# Editing an antibody Fv against a SulA-like protein

The target was a SulA-like SOS-response cell division inhibitor from Idiomarina: MQTKLQTLIQQGLVWHGQVTDNQTATLSSGFSSLDTALGGGWQYPGLHEWQLQTPFSEQALLLPLIQHAVQQKLSVFWVNPPAWLSAAGLHHYGLNESMQVVVQTSAEKAAWAFEQILQTKNALALGWFAQKETTAQSVRRWYKAAQTGQMGVVLSEPALNEEARAYSNRVRLKLGESGVTLDILKRKVGWPLEGVVLN

The starting Fv, numbered sequentially along each chain: VH: EVQLVESGGGLVQPGGSLRLSCAASGFTFSLYFMSWVRQAPGKGLEWVSLIGLSDISTYYADSVKGRFTISRDNSKNTLYLQMNSLRAEDTAVYYCARDNEPVVITGLGVWGQGTLVTVSS VL: DIQMTQSPSSLSASVGDRVTITCQASQDISKDLNWYQQKPGKAPKLLIYDAKKLQTGVPSRFSGSGSGTDFTFTISSLQPEDIATYYCQQDGPFPFTFGQGTKVEIK

Structure prediction before any mutation:
């Protein structure tokens, strides 16, 4: 499916996302349109926010991300995942327990655990936090931790206030008529972009 | 099975130094937070220090801050406690302990047998 | 630092008795409270974590309850092998702290 993203690419709006800065590594999102918009994919080391406007919408981004992480021999850490992503859900993604760790704990302990994971090399950290738990200070600590490790994703409900946070990229996932779409509220390279369709 | 074995205890004079080691086996050492806990003769338990998954995150009881350094070598499955400027009140059995679950503080589920440190002139 | 106060400091009970030990934190620690058993000459053993969760392999006569500042540890029917010192410990804010311990003896 042709998308608004392809139109924006033709207009040169993603030139920042395709800058050949070979010092910026990326992990593919699994969607060529999104990878182009993000400058190759999710930057690592880095910290990214996925705001889930529609319940379960993270599935569209999780499966390809985890498949690429496994290909790059990353260990996957799941911090307070929703119940439908329990151990049974991990078997659905074709992952065995030797390549990933599931962490279930209180919000305060989860934030500290997430920081420790982000400092771990060859790790992909996935953390489900309420917006009240993603304070500017917490996100700054996580971002700094990620710079010594690999990559993290913070999954949360949409922010009521669009206050600045130290994420590399911030996206909001929505279920639309033609599938999952997303708005890029902030990206490391380039301007915000709305209406990206994931095919 | 899961084991923690401390070593390096002994007799040392006040102001001296000592390094404790804890050899871990039977589990994926690099996924667990690790602690040192001490117990003076005839006294209760005192938490001494905790280390995260690497040397980046370390925490100490006030009584040992600035004198003790916790560290780990994940390639050798070994936890360390460097003790400097030792005092008589540091005399205790020192236990190495692992948190009960990976990557979470949930109680110390695995303990070594302890190593005795005696600080005496 | 959070002070943990155990009561009583010691007790004697008969086999089969219900034994209760309390632990009070100087500040709200939610459910971040663990209970340990230590027999003479041995390392401590975790019995209860997160205030009420029973550790794997621990007999069901042991239980914990409470949240916030007031916590209770119970042995529903004391057995001879339960002679030990019991410690509560908070693992919320650093530094982690233990109670003073409760020595349990058989009459």
């Amino acid at each position: 499916m042709q998308t608004k993203l392809q139109t924006l690419i033709q207009q040169g709006l993603v030139w920042h996302g395709q800058v050949t800065d070979n010092q910026t590594a990326t992990l593919s999102s699994g969607f060529s349109s999104l990878d182009t918009a993000l400058g190759g994919g999710w930057q690592y080391p880095g910290l990214h926010e996925w705001q889930l406007q529609t319940p379960f919408s993270e599935q569209a981004l999780l499966l390809p991300l985890i498949q690429h992480a496994v290909q790059q021999k990353l260990s996957v850490f799941w911090v307070n995942p929703p119940a439908w992503l329990s151990a049974a859900g991990l078997h659905h993604y074709g992952l065995n327990e030797s390549m990933q760790v599931v962490v279930q704990t209180s919000a305060e302990k989860a934030a500290w655990a997430f920081e420790q994971i982000l400092q771990t090399k060859n790790a992909l950290a996935l953390g489900w936090f309420a917006q009240k738990e993603t304070t500017a200070q917490s996100v700054r600590r996580w971002y700094k931790a990620a710079q010594t490790g690999q990559m993290g994703v913070v999954l949360s409900e949409p922010a009521l206030n669009e206050e600045a946070r130290a994420y590399s990229n911030r996206v909001r996932l929505k279920l639309g008529e033609s599938g999952v779409t997303l708005d890029i509220l902030k990206r490391k390279v380039g301007w915000p972009l709305e209406g990206v369709v994931l095919n | 099975e899961v084991q923690l074995v401390e070593s390096g205890g002994g007799l040392v004079q006040p102001g001296g130094s000592l390094r404790l080691s804890c050899a871990a086996s039977g589990f994926t050492f690099s996924l667990y937070f690790m602690s040192w806990v001490r117990q003076a003769p005839g006294k209760g338990l005192e938490w001494v220090s905790l280390i995260g998954l690497s040397d980046i995150s370390t925490y100490y009881a006030d009584s040992v801050k600035g004198r003790f350094t916790i560290s780990r070598d994940n390639s050798k499955n070994t936890l360390y406690l460097q003790m400097n400027s030792l005092r008589a009140e540091d005399t205790a059995v020192y236990y190495c302990a692992r948190d009960n679950e990976p990557v979470v503080i949930t109680g110390l589920g695995v303990w070594g047998q302890g190593t005795l440190v005696t600080v005496s002139s | 630092d959070i002070q943990m106060t155990q009561s009583p400091s010691s007790l004697s009970a008969s086999v089969g008795d219900r034994v209760t030990i309390t632990c009070q934190a100087s500040q709200d620690i939610s459910k971040d409270l663990n209970w340990y058993q230590q027999k003479p000459g041995k390392a401590p053993k975790l019995l209860i974590y997160d205030a009420k969760k029973l550790q794997t392999g621990v007999p069901s006569r042991f239980s914990g309850s409470g949240s916030g500042t007031d916590f209770t540890f119970t042995i529903s029917s004391l057995q001879p092998e339960d002679i030990a010192t019991y410690y509560c410990q908070q693992d919320g804010p650093f530094p982690f702290t233990f109670g003073q311990g409760t020595k349990v003896e058989i009459k």

All structures and binding outcomes here were computed, not measured.

## VH L31M/V104I

Carrying VH L31M/V104I, the binder was predicted to bind worse than the starting design. In CDR-H1, L31 had rested against target strand residues F77 and V101, whereas methionine kept only F77. In CDR-H3, I104 kept target T105 and added target V103, but neighbouring VH V103 lost target A113. The lost hydrophobic packing may have outweighed the gain.

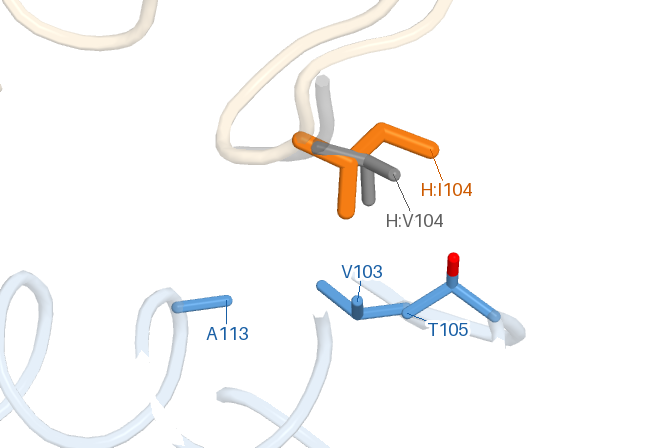
VH V104I near target V103, T105 and A113, with the old side chain gray, the new one orange and target residues blue. Only one of the repeated predictions is pictured each time, with dashes for its possible hydrogen bonds; the text counts only contacts that most of the models share.

## VH L31Y and VL D50E

VH L31Y with VL D50E was predicted to enhance affinity, and this mutant became the best design so far. Tyrosine kept leucine's contacts with target F77 and V101, and also packed against and hydrogen-bonded to target S75. A hydroxyl-tipped ring plausibly suits this greasy patch with a polar edge. VL E50 preserved the salt bridge to target K109, and VH L53 gained target I117. Neither edit was tested alone.

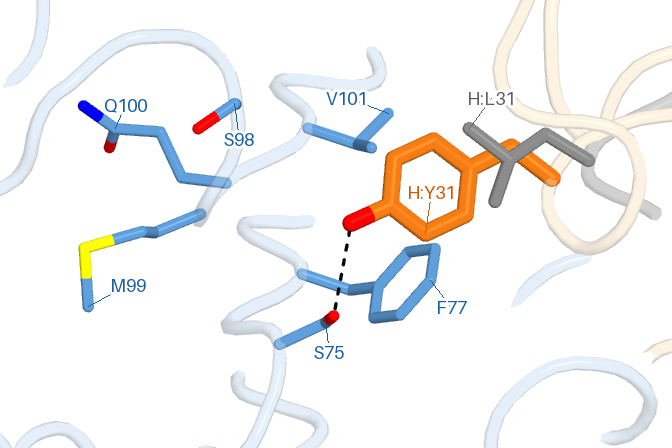
VH L31Y among target S75, F77, S98 and V101.

## VH I56T/Y59G

Following VH I56T/Y59G, the modelled complex showed impaired binding. In CDR-H2, I56 had lain against target Q119 and T148, while threonine only hydrogen-bonded to Q119. Glycine removed the ring that had covered target W112. Contacts gained elsewhere, including VH L50 against W112, apparently did not make up for this, and VH Y31 and L53 also lost some packing.

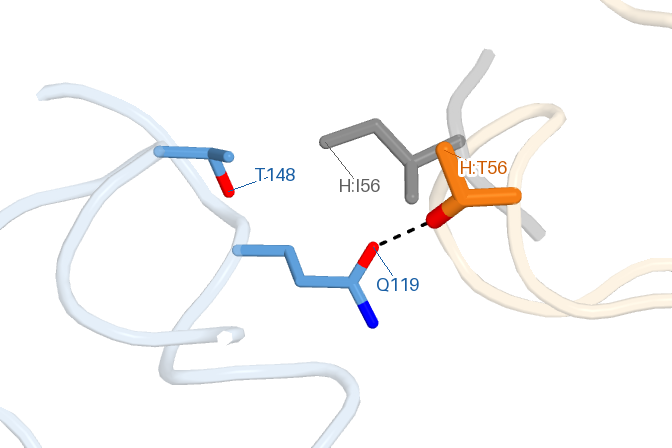
VH I56T beside target Q119 and T148.

## VH Y31E/G52I

With VH Y31E/G52I engineered in, the binder was expected to be a far looser partner. No reliable complex emerged, so the new contacts were unknown. Glutamate would bring a charge to target F77 and V101, and isoleucine might crowd a spot where glycine had only grazed target Q116.

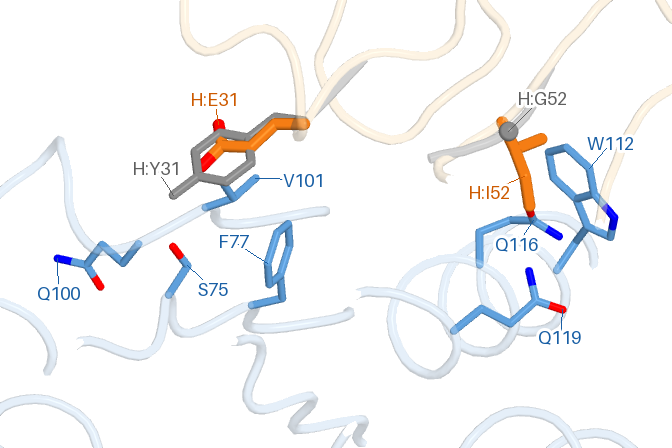
VH Y31E/G52I laid onto the earlier design's pose, near target F77, V101 and Q116.

## VH F33M/G52Y

Edited by VH F33M/G52Y, the binder was predicted to bind much less strongly. F33 had sat against W112 and Q116 on a target helix, but methionine made no lasting contact. Y52 reached both residues and hydrogen-bonded to W112, while VH I105 lost its contact with that tryptophan. The new ring may have displaced its neighbours.

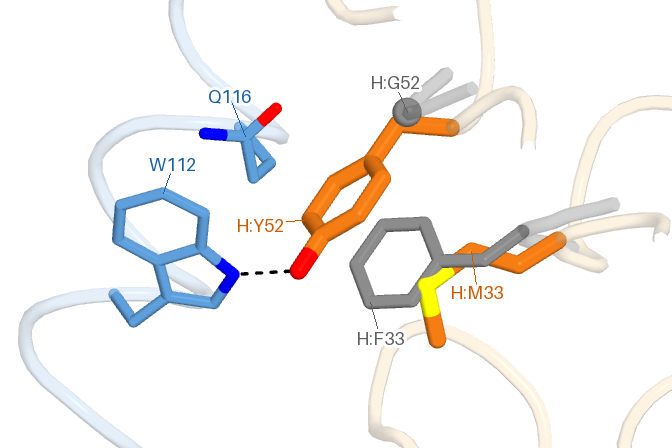
VH F33M/G52Y beside target W112 and Q116.

## VH Y59W

Carrying VH Y59W, the binder was predicted to bind about as well as the best design so far. Tryptophan lay against target W112 as tyrosine had, suggesting that either aromatic ring could serve. The edit was not kept.

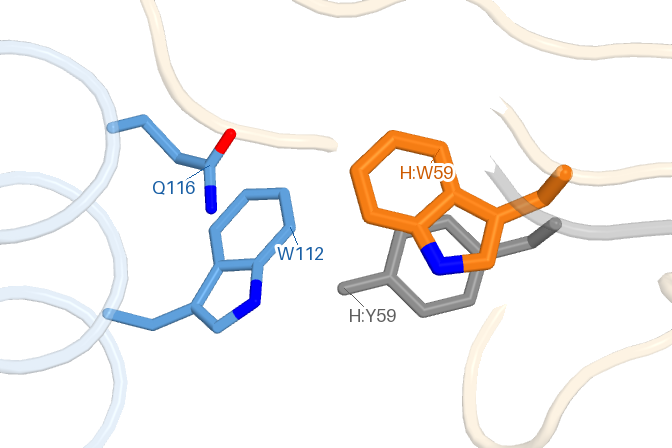
VH Y59W beside target W112 and Q116.

## VH V103Q

VH V103Q was predicted to reduce affinity sharply. The valine had nestled among target F77, V103, A113 and I117, where strands meet a helix, and the mutant could not be placed with confidence. Glutamine is longer and polar, so it probably fitted this hydrophobic pocket poorly. As a lone edit, it singled out the position as important.

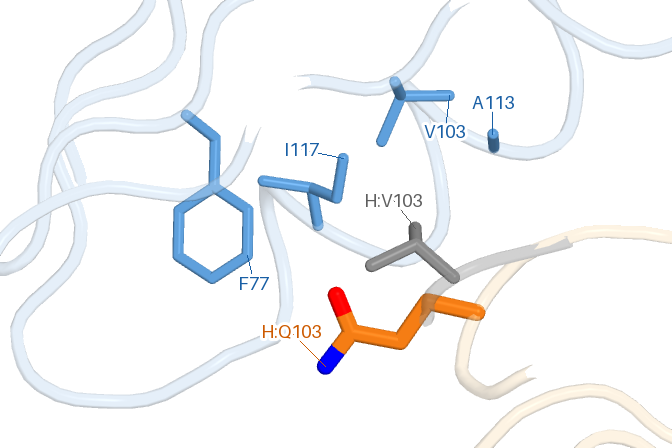
VH V103Q with target F77, V103, A113 and I117.

## VH I56H/S57Q

Following VH I56H/S57Q, the complex showed weaker predicted binding. Histidine only brushed target Q119, giving up isoleucine's packing there and on target T148. Q57 retained serine's hydrogen bonds to target Q116 and Q119 and also packed against them, but VH L53 lost target I117. Keeping the polar contacts was seemingly not enough.

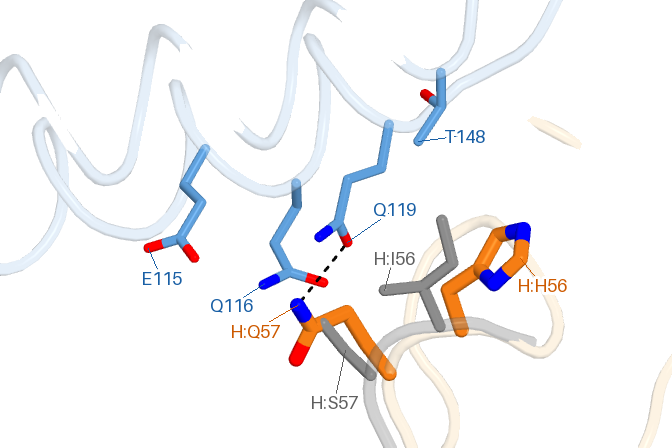
VH I56H/S57Q near target Q116, Q119 and T148.

## VH Y31P/F33E

With VH Y31P/F33E, the binder was expected to hold the target far more loosely. Proline touched only target V101, giving up S75 and F77. Glutamate stayed against target W112 but lost Q116. Both the shorter reach at VH 31 and a charge beside the indole ring could have contributed.

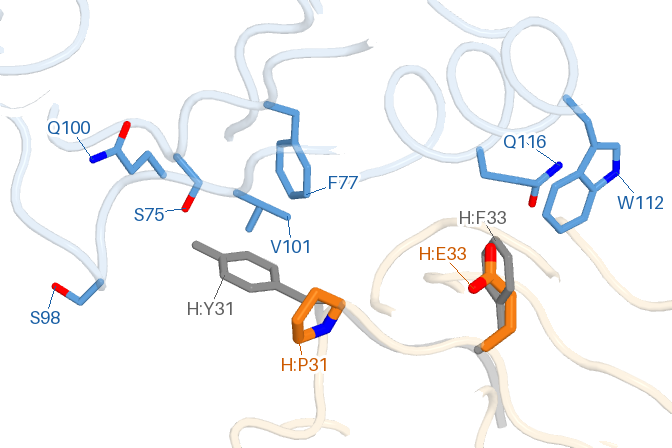
VH Y31P/F33E near target S75, F77, V101, W112 and Q116.

## VH S57A/V103R

Edited by VH S57A/V103R, the binder was predicted to bind much more weakly, and its position on the target was uncertain. Alanine lacks the hydroxyl that had bonded to target Q116 and Q119. Arginine would force a long, charged side chain into the pocket lined by target F77 and I117.

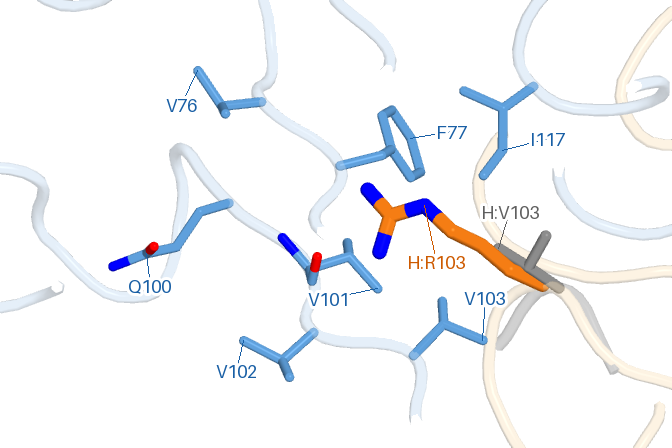
VH V103R laid onto the earlier design's pose, near target F77, V103 and I117.

## VH G52S/S57I

Carrying VH G52S/S57I, the binder was predicted to bind far worse, with no dependable binding geometry. Isoleucine could not replace serine's side-chain hydrogen bonds to target Q116 and Q119. Space at VH 52 may also have been tight, although every replacement of that glycine came with another edit.

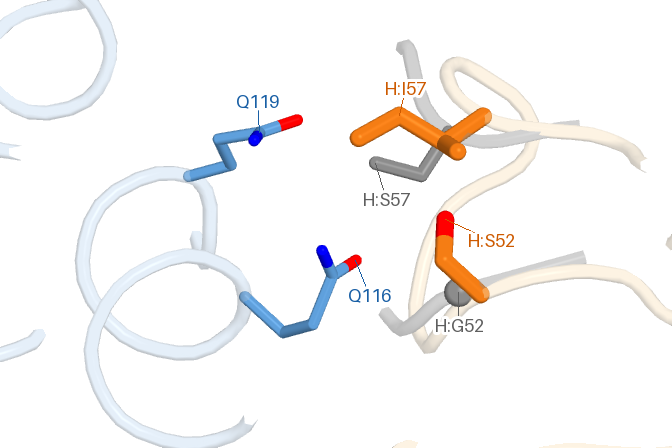
VH G52S/S57I beside target Q116 and Q119.

## VH Y31M/V103F

VH Y31M/V103F was predicted to lower affinity greatly, and no trustworthy complex was obtained. Methionine lacks the hydroxyl that had reached target S75. Phenylalanine is hydrophobic but much bulkier than valine, hinting that the pocket at target F77, A113 and I117 was selective for size too.

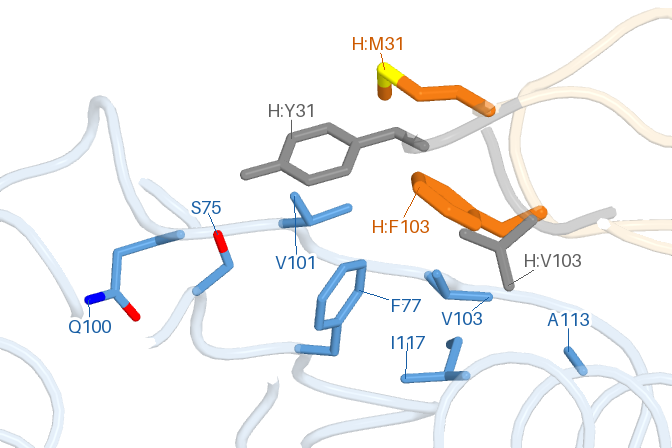
VH Y31M/V103F near target S75, F77, A113 and I117.

## VH F33L

Following VH F33L, the modelled complex showed improved binding, and this mutant became the best design so far. Leucine kept target W112 and let go of Q116, while VH V104 gained contacts with target V103 and K109. A smaller, branched hydrophobic side chain may have let CDR-H3 settle against the target.

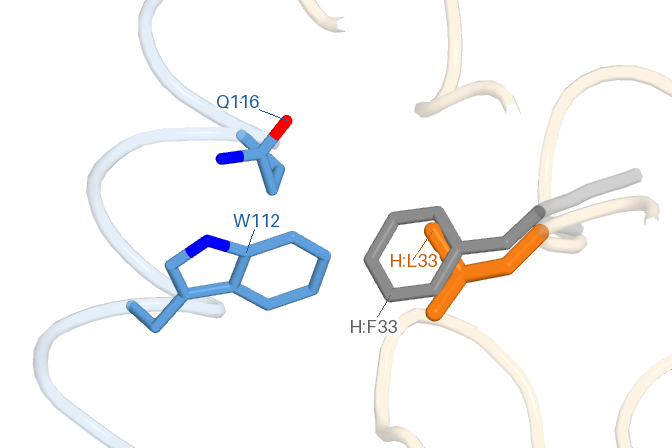
VH F33L beside target W112 and Q116.

## VH I105P/T106K

With VH I105P/T106K engineered in, the binder was expected to be a tighter partner, and both edits were carried forward. Proline preserved isoleucine's backbone hydrogen bond to target K109 and its packing against W112, perhaps while stiffening CDR-H3. T106 had made no persistent contact, whereas lysine hydrogen-bonded to the backbone of target loop residue Q104.

VL D91 gained a salt bridge and a backbone hydrogen bond to target K109 as VL E50 lost its bridge, and VH V104 gave up its recently gained contacts. The credit could not be divided between the edits.

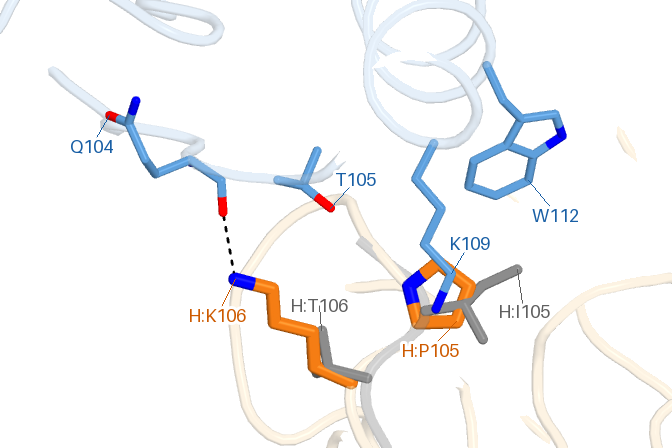
VH I105P/T106K near target Q104, K109 and W112.

## VH Y31L/L33Y

Edited by VH Y31L/L33Y, the binder was predicted to bind far less strongly. Leucine still covered target F77 and V101, but lost tyrosine's hydrogen bonds to target S75 and the S98 backbone. Y33 kept target W112 and regained Q116, while VH L53 lost target I117. The pair essentially reversed two earlier changes, removing the polar tip at VH 31 and restoring a ring at VH 33, and either could have been costly.

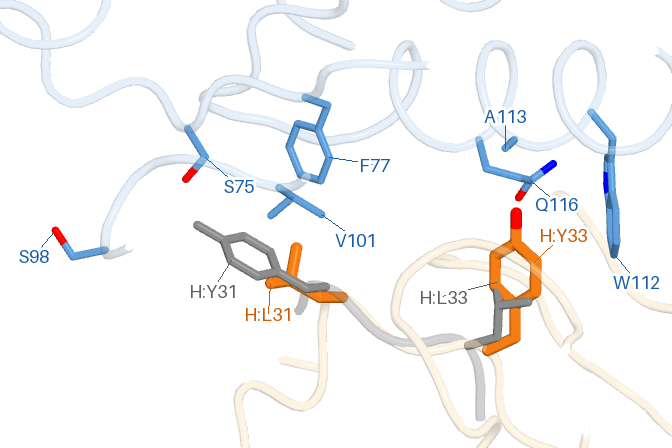
VH Y31L/L33Y near target S75, F77, S98, W112 and Q116.

## The resulting design

The overall best design carried VH L31Y/F33L/I105P/T106K and VL D50E. Its interface was modelled with confidence, and it was predicted to bind far better than the starting Fv.

Its sequence: VH: EVQLVESGGGLVQPGGSLRLSCAASGFTFSYYLMSWVRQAPGKGLEWVSLIGLSDISTYYADSVKGRFTISRDNSKNTLYLQMNSLRAEDTAVYYCARDNEPVVPKGLGVWGQGTLVTVSS VL: DIQMTQSPSSLSASVGDRVTITCQASQDISKDLNWYQQKPGKAPKLLIYEAKKLQTGVPSRFSGSGSGTDFTFTISSLQPEDIATYYCQQDGPFPFTFGQGTKVEIK

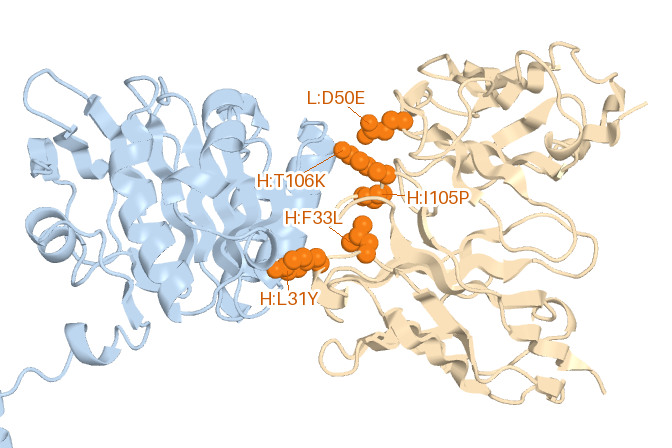
The whole final complex, with the target pale blue, the binder pale orange and side chains that differ from the start as orange spheres.

## What this target wants from a binder

The predictions favored a small hydrophobic side chain, valine, at VH 103, in the pocket formed by target F77, V103, A113 and I117. Beside it, they favored tyrosine at VH 31, covering target F77 and V101 while bonding to S75. Target W112 was best surrounded by nonpolar surfaces: leucine at VH 33, an aromatic ring at VH 59, VH P105 and VL F94.

At the polar sites, the favored design offered VH S57 to target Q116 and Q119, with VH L53 and I56 packing alongside. It met target K109 with acidic VL D32 and D91, and the target Q104 backbone with VH K106.

The clearest thing to avoid was a longer, polar residue at VH 103. On evidence from paired edits, the predictions also disfavored bulk or charge there, any side chain at VH 52, glutamate at VH 31 or 33, and removing the ring at VH 59 or the hydrogen bonding at VH 31 or 57.